Side-chain requirements of a nanobody at the helix and strand edge of an HMA domain

A surface made of small side chains and exposed backbone poses a particular chemical problem: it offers little to bury, and its polar groups must give up water to meet a partner. The site studied here, on an HMA domain-containing protein from the Telluria group, consisted of an alanine-rich helix dotted with glutamine and glutamate, a neighbouring strand and a short loop. The binder was a nanobody. Every structure and every effect on binding described here was predicted by computation, and none was measured.

Target sequence: MQTTVLNIVGMSDAEKAQAVAATLQAMAGVSAINITTTRGQAEIKYDGAVVSPQILADQLSRAGYPAQPEGASSGSCCGGCCGG

Starting nanobody: QVQLQESGGGSVQAGGSLKLSCAASGRTFGIDSIGWFRQAPGQDREFVATIIGEGIWIYADSVKGRFTISRDNAKNTGYLQMNSLKPEDTAVYYCAADRRRVPMYGRGWAYWGQGTQVTVSS

The predicted pose of the binder on its target:
């Protein structure tokens, strides 16, 4: 099992967090989902032979929750247009 | 049809720990979601944490890293381990449960406990 953290845009309350969890749980290879509301973060345990962080983020983006793996854009940020 | 009873509340000094329990009785088959909420005097009820099935944990940012929600399906009991308690955690803590996998916050969970007081003094 591997672990990734996704940063998810638009996940601002517990209802949205449950929708995100349901979207991820429907995917094969996801075994555990730990979400912190208001920060828009999801920690996901997954089987790397079945799914990848990119596939997870793509599925969330298709569901209306733009997402990306943490660390992929944690470097330099243009002034004022990047957040959390 | 389902009765929830919280226990484990009480008074503790800041930095201390408490473990709350939520025992479900009655027709408990199909309970899929267990949640904890809290309400401080003069404030609206606040979401704390929920566990859905065996693999989904959702926490409010204010408690992340300090509180851990868990469940024991054989005992039909949910737990909330509260560590590094702060005076701002003082509230009545309510357990809630639902047969739905994705219960709607603010629209009502199906089953609620009576609440247990947690007081954190500095």
């Amino acid at each position: 099992m591997q672990t990734t953290v996704l940063n998810i845009v638009g996940m601002s309350d517990a209802e949205k967090a449950q929708a995100v969890a349901a979207t991820l749980q429907a995917m094969a290879g996801v075994s555990a989902i730990n979400i912190t509301t208001t920060r828009g973060q999801a920690e996901i345990k997954y089987d790397g032979a079945v799914v990848s962080p990119q596939i997870l983020a793509d599925q969330l983006s298709r569901a209306g929750y733009p997402a990306q793996p943490e660390g992929a854009s944690s470097g330099s940020c243009c002034g004022g247009c990047c957040g959390g | 049809q389902v009765q929830l009873q919280e226990s484990g509340g009480g008074s503790v000094q800041a930095g201390g720990s408490l473990k709350l329990s939520c025992a479900a009785s009655g027709r408990t088959f199909g309970i899929d979601s267990i949640g904890w909420f809290r309400q401080a005097p003069g404030q609206d009820r606040e979401f704390v944490a929920t566990i859905i099935g065996e693999g989904i944990w959702i926490y409010a940012d204010s408690v992340k890293g300090r509180f851990t929600i868990s469940r024991d399906n054989a005992k039909n009991t949910g737990y909330l381990q509260m560590n590094s308690l702060k005076p701002e955690d003082t509230a009545v803590y309510y357990c809630a449960a639902d047969r739905r996998r994705v219960p709607m916050y603010g629209r009502g969970w199906a089953y609620w406990g009576q609440g247990t007081q947690v007081t954190v003094s500095s």

Numbering runs sequentially along each chain and follows no antibody scheme. In the starting model, the nanobody's CDR2 paired with the target strand through backbone hydrogen bonds to Ile33, Ile35 and Thr37. CDR3 lay on the target helix between Glu15 and Gln25, and framework Asp61 formed a salt bridge with the target's Arg39. All edits were in the nanobody, and each variant was built on and compared with the best design so far, the incumbent.

The CDR2 edit I56L ranked far worse than the starting design. Ile56 had packed against the target's Ala21, Gln25 and Ile33, where helix meets strand, whereas the leucine variant could not be docked with confidence. Leucine has the same volume but branches one carbon further out, so shape, or isoleucine's greater preference for an extended backbone, probably mattered.

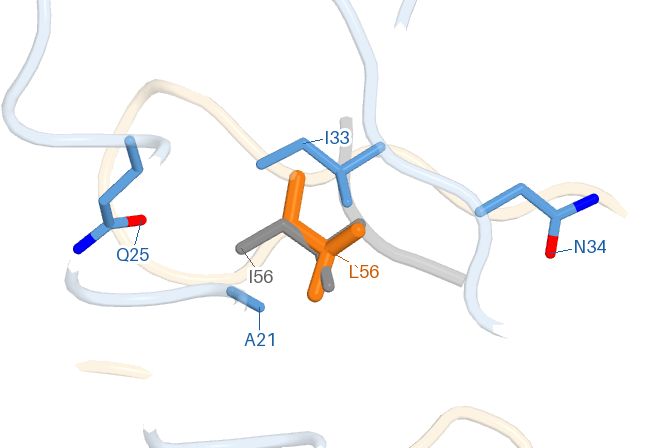
I56L is shown with the target's Ala21, Gln25, Ile33 and Asn34, with the old side chain gray, the new one orange and target residues blue. Each close-up shows one of several predicted models, with close polar atoms joined by dashes; the text follows the consensus of the predictions, so the two can differ.

W57F was predicted to be deleterious. Trp57 had rested on the target's Ala32 and Asn34 while its backbone bonded to Ile33 and Ile35. Phenylalanine yielded no reliable complex, perhaps because its smaller ring covered the paired strands less fully than the indole.

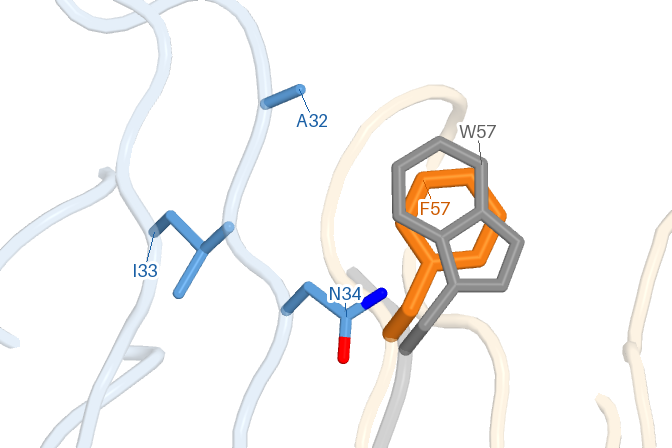
W57F is shown beside the target's Ala32, Ile33 and Asn34.

With W57Y, the modelled interaction became much weaker, and the binding mode was again uncertain. A hydroxyl restored some of the polarity of the indole but not its breadth over the target's Ala32 and Asn34. Aromatic character alone did not appear to suffice.

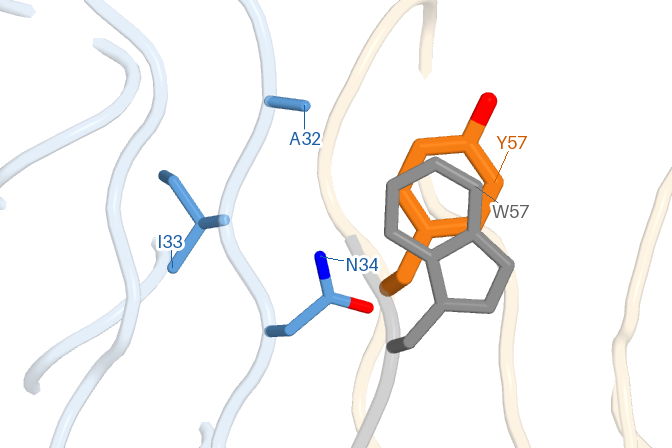
W57Y is shown against Ala32, Ile33 and Asn34 of the target.

The combination I56H+R101Y+Y105W ranked far worse. It put a polar ring in place of Ile56, removed the CDR3 arginine that had hydrogen-bonded to the target's Gln25, and enlarged the residue lying on Glu15. No dependable arrangement emerged, and although the earlier leucine result cast suspicion on position 56, the edits could not be separated.

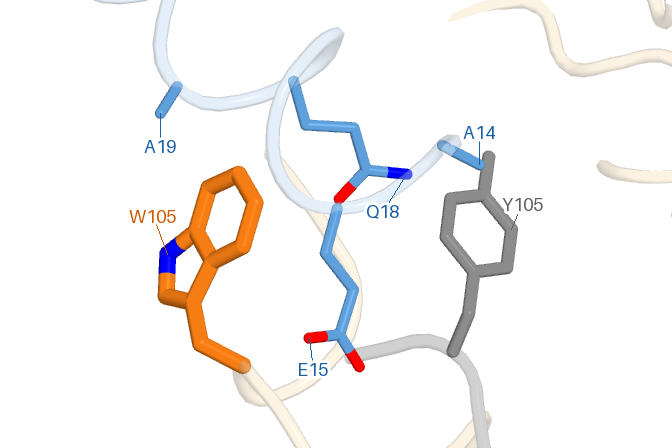
Y105W is shown near the target's Ala14, Glu15, Gln18 and Ala19, with the variant laid onto the earlier design's pose.

G55N was predicted to be beneficial. Gly55, in CDR2, had offered only a backbone hydrogen bond to the target's Ile33. Asparagine kept that bond, packed on Ala32 and reached the backbone of Ser31 with its amide. Because asparagine tolerates many of the turn conformations open to glycine, it plausibly extended the pairing without straining the loop. This variant became the incumbent.

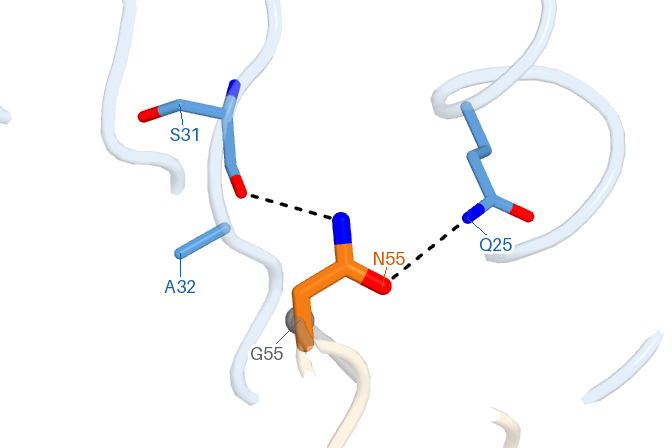
G55N is shown with the target's Gln25, Ser31 and Ala32.

For T50V+W57S+Y59N, the modelled interaction was much weaker. The backbone bonds from these CDR2 positions to the target strand survived, and Asn59 added a hydrogen bond to the target's Asn34, while Val50 lost the threonine's marginal contact with Gln18. CDR3 also shifted, with Met104 and Tyr105 meeting the target's Ala14 and Val102 leaving Gln18. Loss of the aromatic side chains was a plausible cause, though not an isolated one, and intact backbone pairing was evidently not enough.

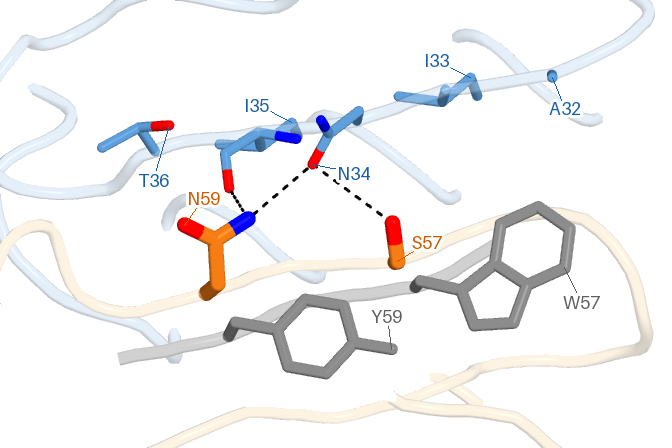
Y59N and W57S are shown along the target strand from Ala32 to Thr36.

I56M ranked far worse than the incumbent. Methionine touched the same target residues as isoleucine, namely Ala21, Gln25 and Ile33, so the contacts did not explain the result. Like leucine, however, it lacks a branch at the beta carbon, and it may have held the strand less firmly.

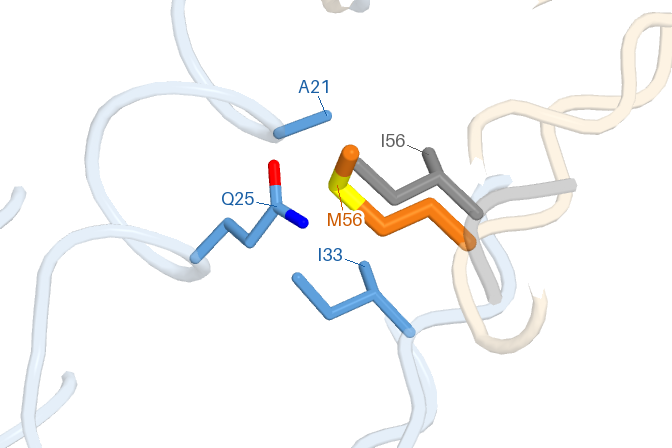
I56M is shown among the target's Ala21, Gln25 and Ile33.

S33T+I56V+Y105D was predicted to be neutral and was not retained. Position 33 of the nanobody, in CDR1, made no lasting target contact before or after. Val56 gave up the target's Ala21 but kept Gln25 and Ile33, and Asp105 exchanged packing on Glu15 for a hydrogen bond from its backbone. Compensation among the edits was possible, but the tolerance of valine agreed with a need for beta branching at position 56.

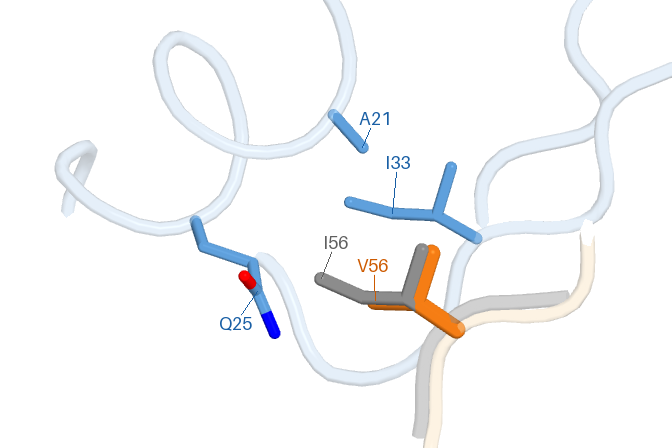
I56V is shown with Ala21, Gln25 and Ile33 of the target.

The modelled interaction weakened greatly with I58V, also in CDR2. Ile58 had reached the target's Ala17 and Gln18 on the helix and Ile35 on the strand, and the valine variant had no trustworthy placement. Valine keeps the branch but lacks one carbon, which suggested that the full length of isoleucine was needed to fill this junction.

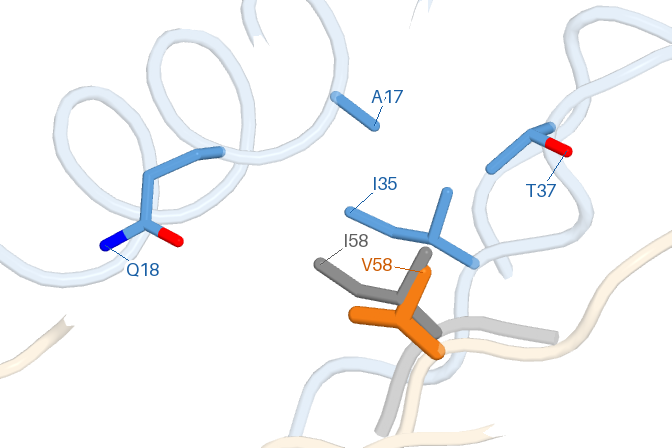
I58V is shown beside the target's Ala17, Gln18, Ile35 and Thr37.

In CDR3, R101F+V102I+Y105R ranked better. Arg101 had hydrogen-bonded to the target's Gln25, whereas Phe101 lay across Gln18, Ala21, Ala22 and Gln25 and bonded to Gln18 through its backbone. Ile102 also made a backbone bond to Gln18, replacing valine's packing there, while Arg105 lost the tyrosine's contact with Glu15 and made no persistent new one. A flat nonpolar ring suits a helix face of alanines, making Phe101 a likely contributor, although no variant isolated it. All three edits were carried forward.

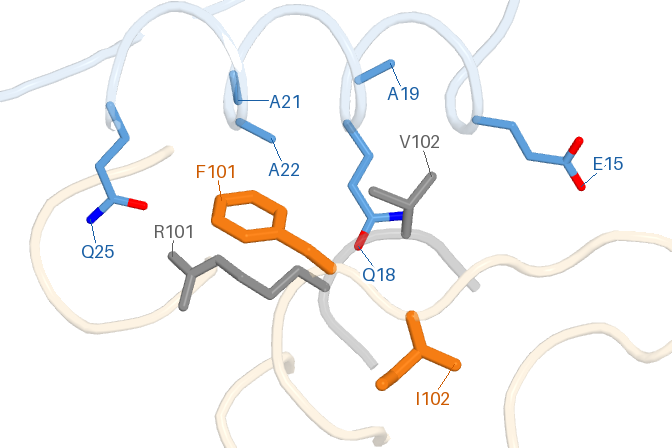
R101F and V102I are shown against the target helix, including Gln18, Ala21, Ala22 and Gln25.

M104S left the modelled interaction essentially unchanged. Met104, in CDR3, had packed on the target's Glu15, and serine instead hydrogen-bonded to Gln18. One modest contact seemed to have been traded for another, and the incumbent kept its methionine.

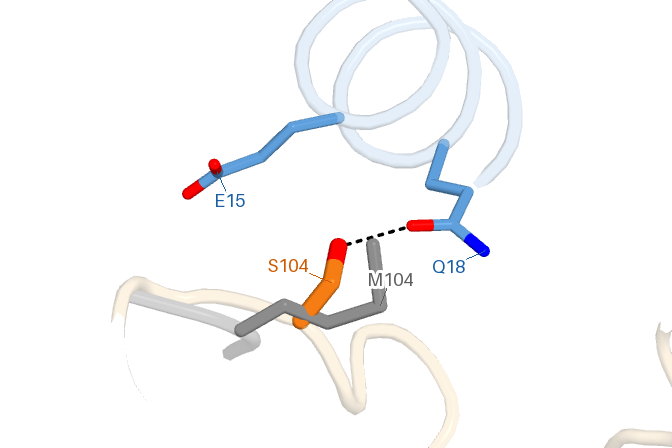
M104S is shown with the target's Glu15 and Gln18.

Y59A was predicted to be strongly deleterious. Tyr59 had bonded to the target's Ile35 and Thr37 through its backbone, which alanine could in principle also do, yet the complex was no longer well defined. The ring, which had lain on the target's Asn34 in the starting model, may have sheltered the pairing or supported the nanobody's own strand.

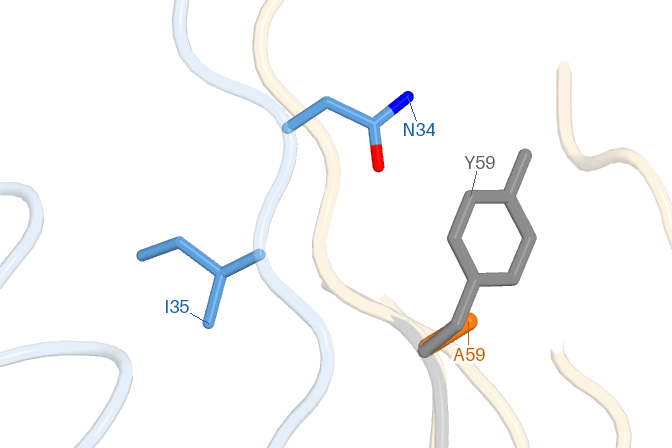
Y59A is shown near the target's Asn34 and Ile35, with the variant laid onto the earlier design's pose.

I56L+I58Y+I102V ranked far worse, with no convincing binding mode. It repeated the leucine edit, placed a bulky ring where Ile58 had met the target's Ala17 and Ile35, and restored valine at a position whose backbone had bonded to Gln18. Crowding by tyrosine was conceivable, but I56L alone had already caused a comparable predicted loss.

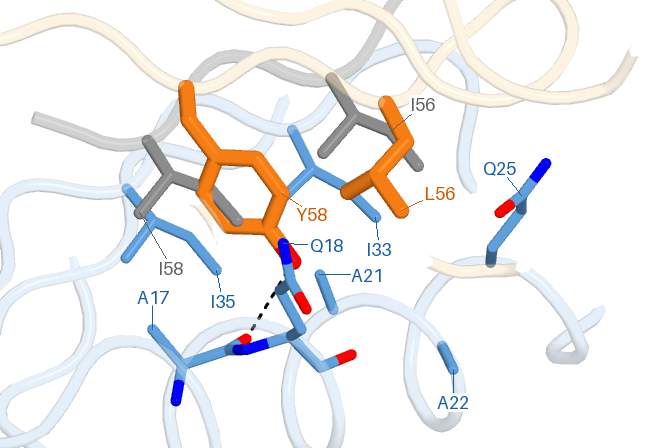
I58Y and I56L are shown with target residues including Ala17, Ala21, Gln25, Ile33 and Ile35.

With I102Y, the modelled interaction grew stronger. Tyr102 made no steady contact with the target and lost the backbone bond that Ile102 had made to Gln18. Other nanobody residues engaged that glutamine instead: Ile52 and Met104 packed on it, and the backbone of Pro103 bonded to it. The benefit therefore appeared indirect, perhaps arising from a reshaped CDR3, and the variant became the incumbent.

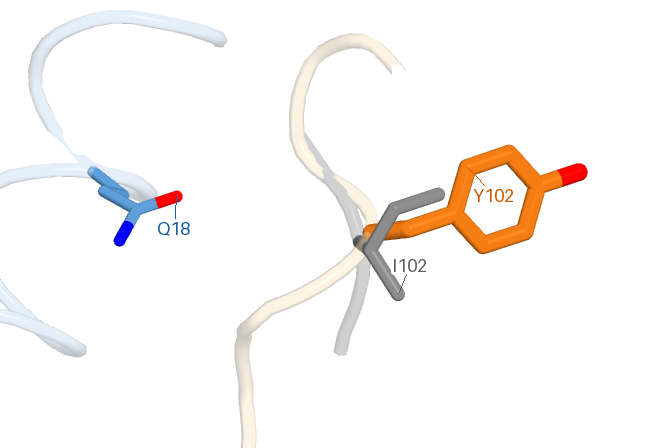
I102Y is shown with the target's Gln18.

M104S, applied to this new incumbent, was predicted to be deleterious. Met104 now packed on the target's Gln18 and Ala19, and serine offered no stable contact in return. Tyr102 moved onto Gln18, but Ile52 and Pro103 lost their hold on it, and the nanobody's Arg100 lost a hydrogen bond to Gln25. The contrast with the earlier neutral result suggested that methionine mattered only once the loop had seated it there.

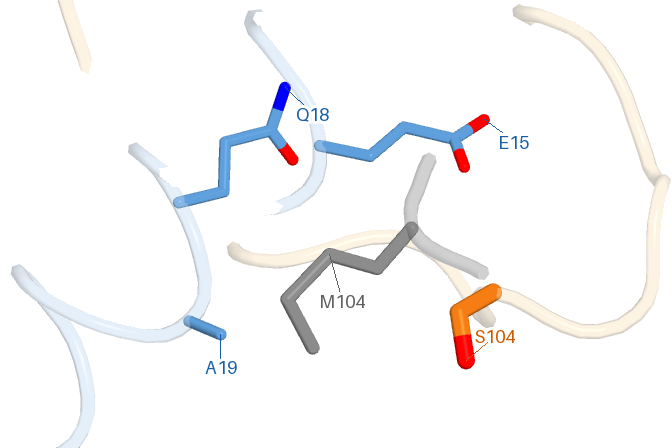
M104S is shown beside the target's Glu15, Gln18 and Ala19.

The CDR1 edit D32L ranked worse, although neither side chain was in regular contact with the target. Tyr102 shifted onto the target's Gln18 and Ala19, while the same contacts of Ile52, Arg100 and Pro103 disappeared as in the preceding variant. The nanobody's Asp32 may thus have helped to position CDR3 from outside the interface.

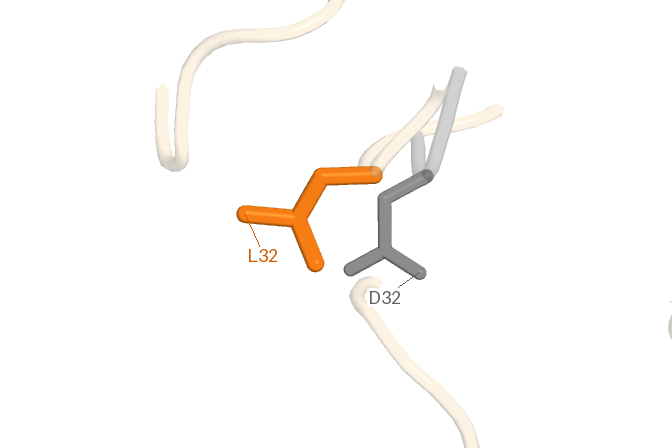
D32L is shown with no target residue close enough to be drawn.

A much weaker modelled interaction followed N55R+R105W+W109S. Arg55 kept the backbone bond to the target's Ile33 but merely packed on Ser31, to which asparagine had hydrogen-bonded. Trp105 bonded to Gln18, replacing a backbone bond that Arg105 had by then formed with Glu15, and Ser109 lost the tryptophan's faint contact with Gln18. Tyr102 and Pro103 gained packing on the helix, but Arg100 left Gln25, Phe101 left Ala21 and Met104 left Gln18. With both loops disturbed, no single edit could be blamed.

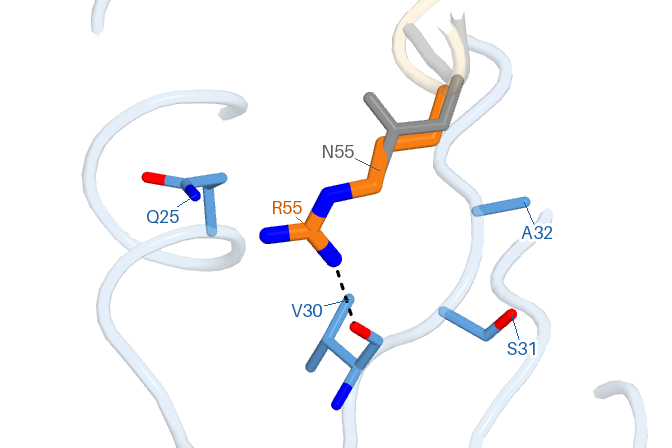
N55R is shown with the target's Gln25, Val30, Ser31 and Ala32.

I52T+I58V+Y59H was predicted to be strongly deleterious and could not be positioned reliably. It made the CDR2 residue packing on the target's Gln18 smaller and more polar, shortened Ile58 at the junction, and reduced the ring at the position paired with Ile35 and Thr37. Since I58V had been very unfavourable alone, little could be concluded about the other edits.

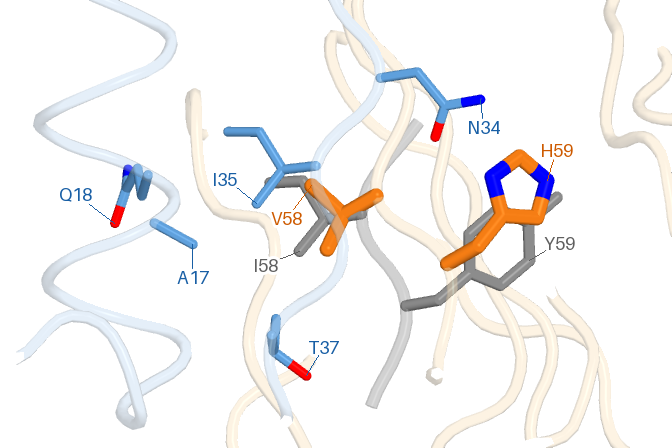
Y59H and I58V are shown with the target's Ala17, Gln18, Asn34, Ile35 and Thr37.

W57N ranked far worse. Asparagine preserved the backbone bonds to the target's Ile33 and Ile35 and replaced packing on Asn34 with a hydrogen bond. Meanwhile, framework Lys64 lost its bond to Asn34, Arg100 and Pro103 lost theirs to the helix, and Tyr102 settled on Gln18. As with the other replacements here, the broad indole surface seemed to be what was missing, and an exposed polar bond did not compensate.

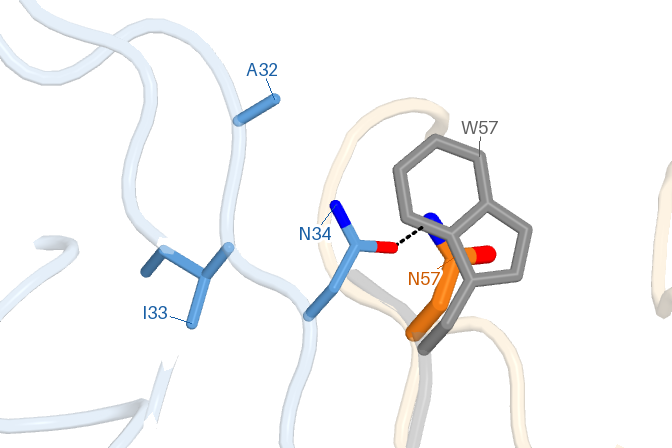
W57N is shown against the target's Ala32, Ile33 and Asn34.

The best design overall was the incumbent established by I102Y, which differed from the start by G55N+R101F+V102Y+Y105R. It ranked far better than the starting design, and its interface was predicted with confidence.

Final nanobody: QVQLQESGGGSVQAGGSLKLSCAASGRTFGIDSIGWFRQAPGQDREFVATIIGENIWIYADSVKGRFTISRDNAKNTGYLQMNSLKPEDTAVYYCAADRRFYPMRGRGWAYWGQGTQVTVSS

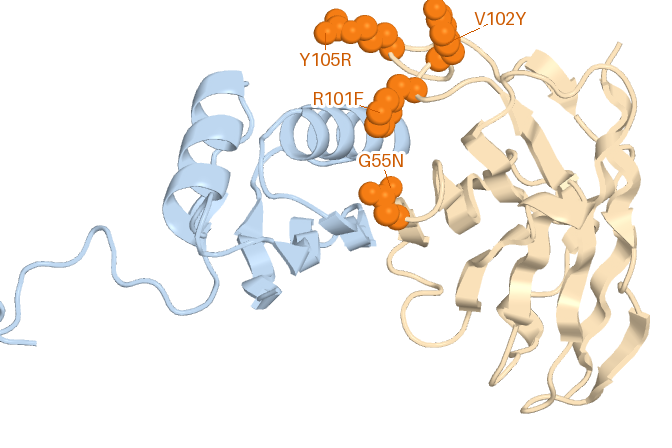
The final complex is shown with the target pale blue, the binder pale orange and side chains that differ from the start as orange spheres.

Taken together, the predictions favoured a binder that paired its CDR2 backbone with the target's Ile33, Ile35 and Thr37 and supported that pairing with closely fitted side chains. They favoured asparagine at position 55 to reach the backbone of the target's Ser31, a beta-branched hydrophobic residue at 56, isoleucine at 58 between helix and strand, and tryptophan at 57 and tyrosine at 59. Framework Phe47, Asp61 and Lys64 completed the modelled interface, including the salt bridge to the target's Arg39, but were not tested.

On the target helix, the preferred arrangement placed Phe101 over Ala21 and Ala22, Met104 over Gln18 and Ala19, and Arg100 at Gln25, with the CDR3 backbone bonding to Glu15 and Gln18. The nanobody's Tyr102 and Asp32 appeared to help indirectly, while position 105 showed no clear side-chain requirement. The predictions argued against leucine or methionine at 56, shortening at 58, and smaller side chains at 57 or 59, even where the replacement looked conservative or added a hydrogen bond.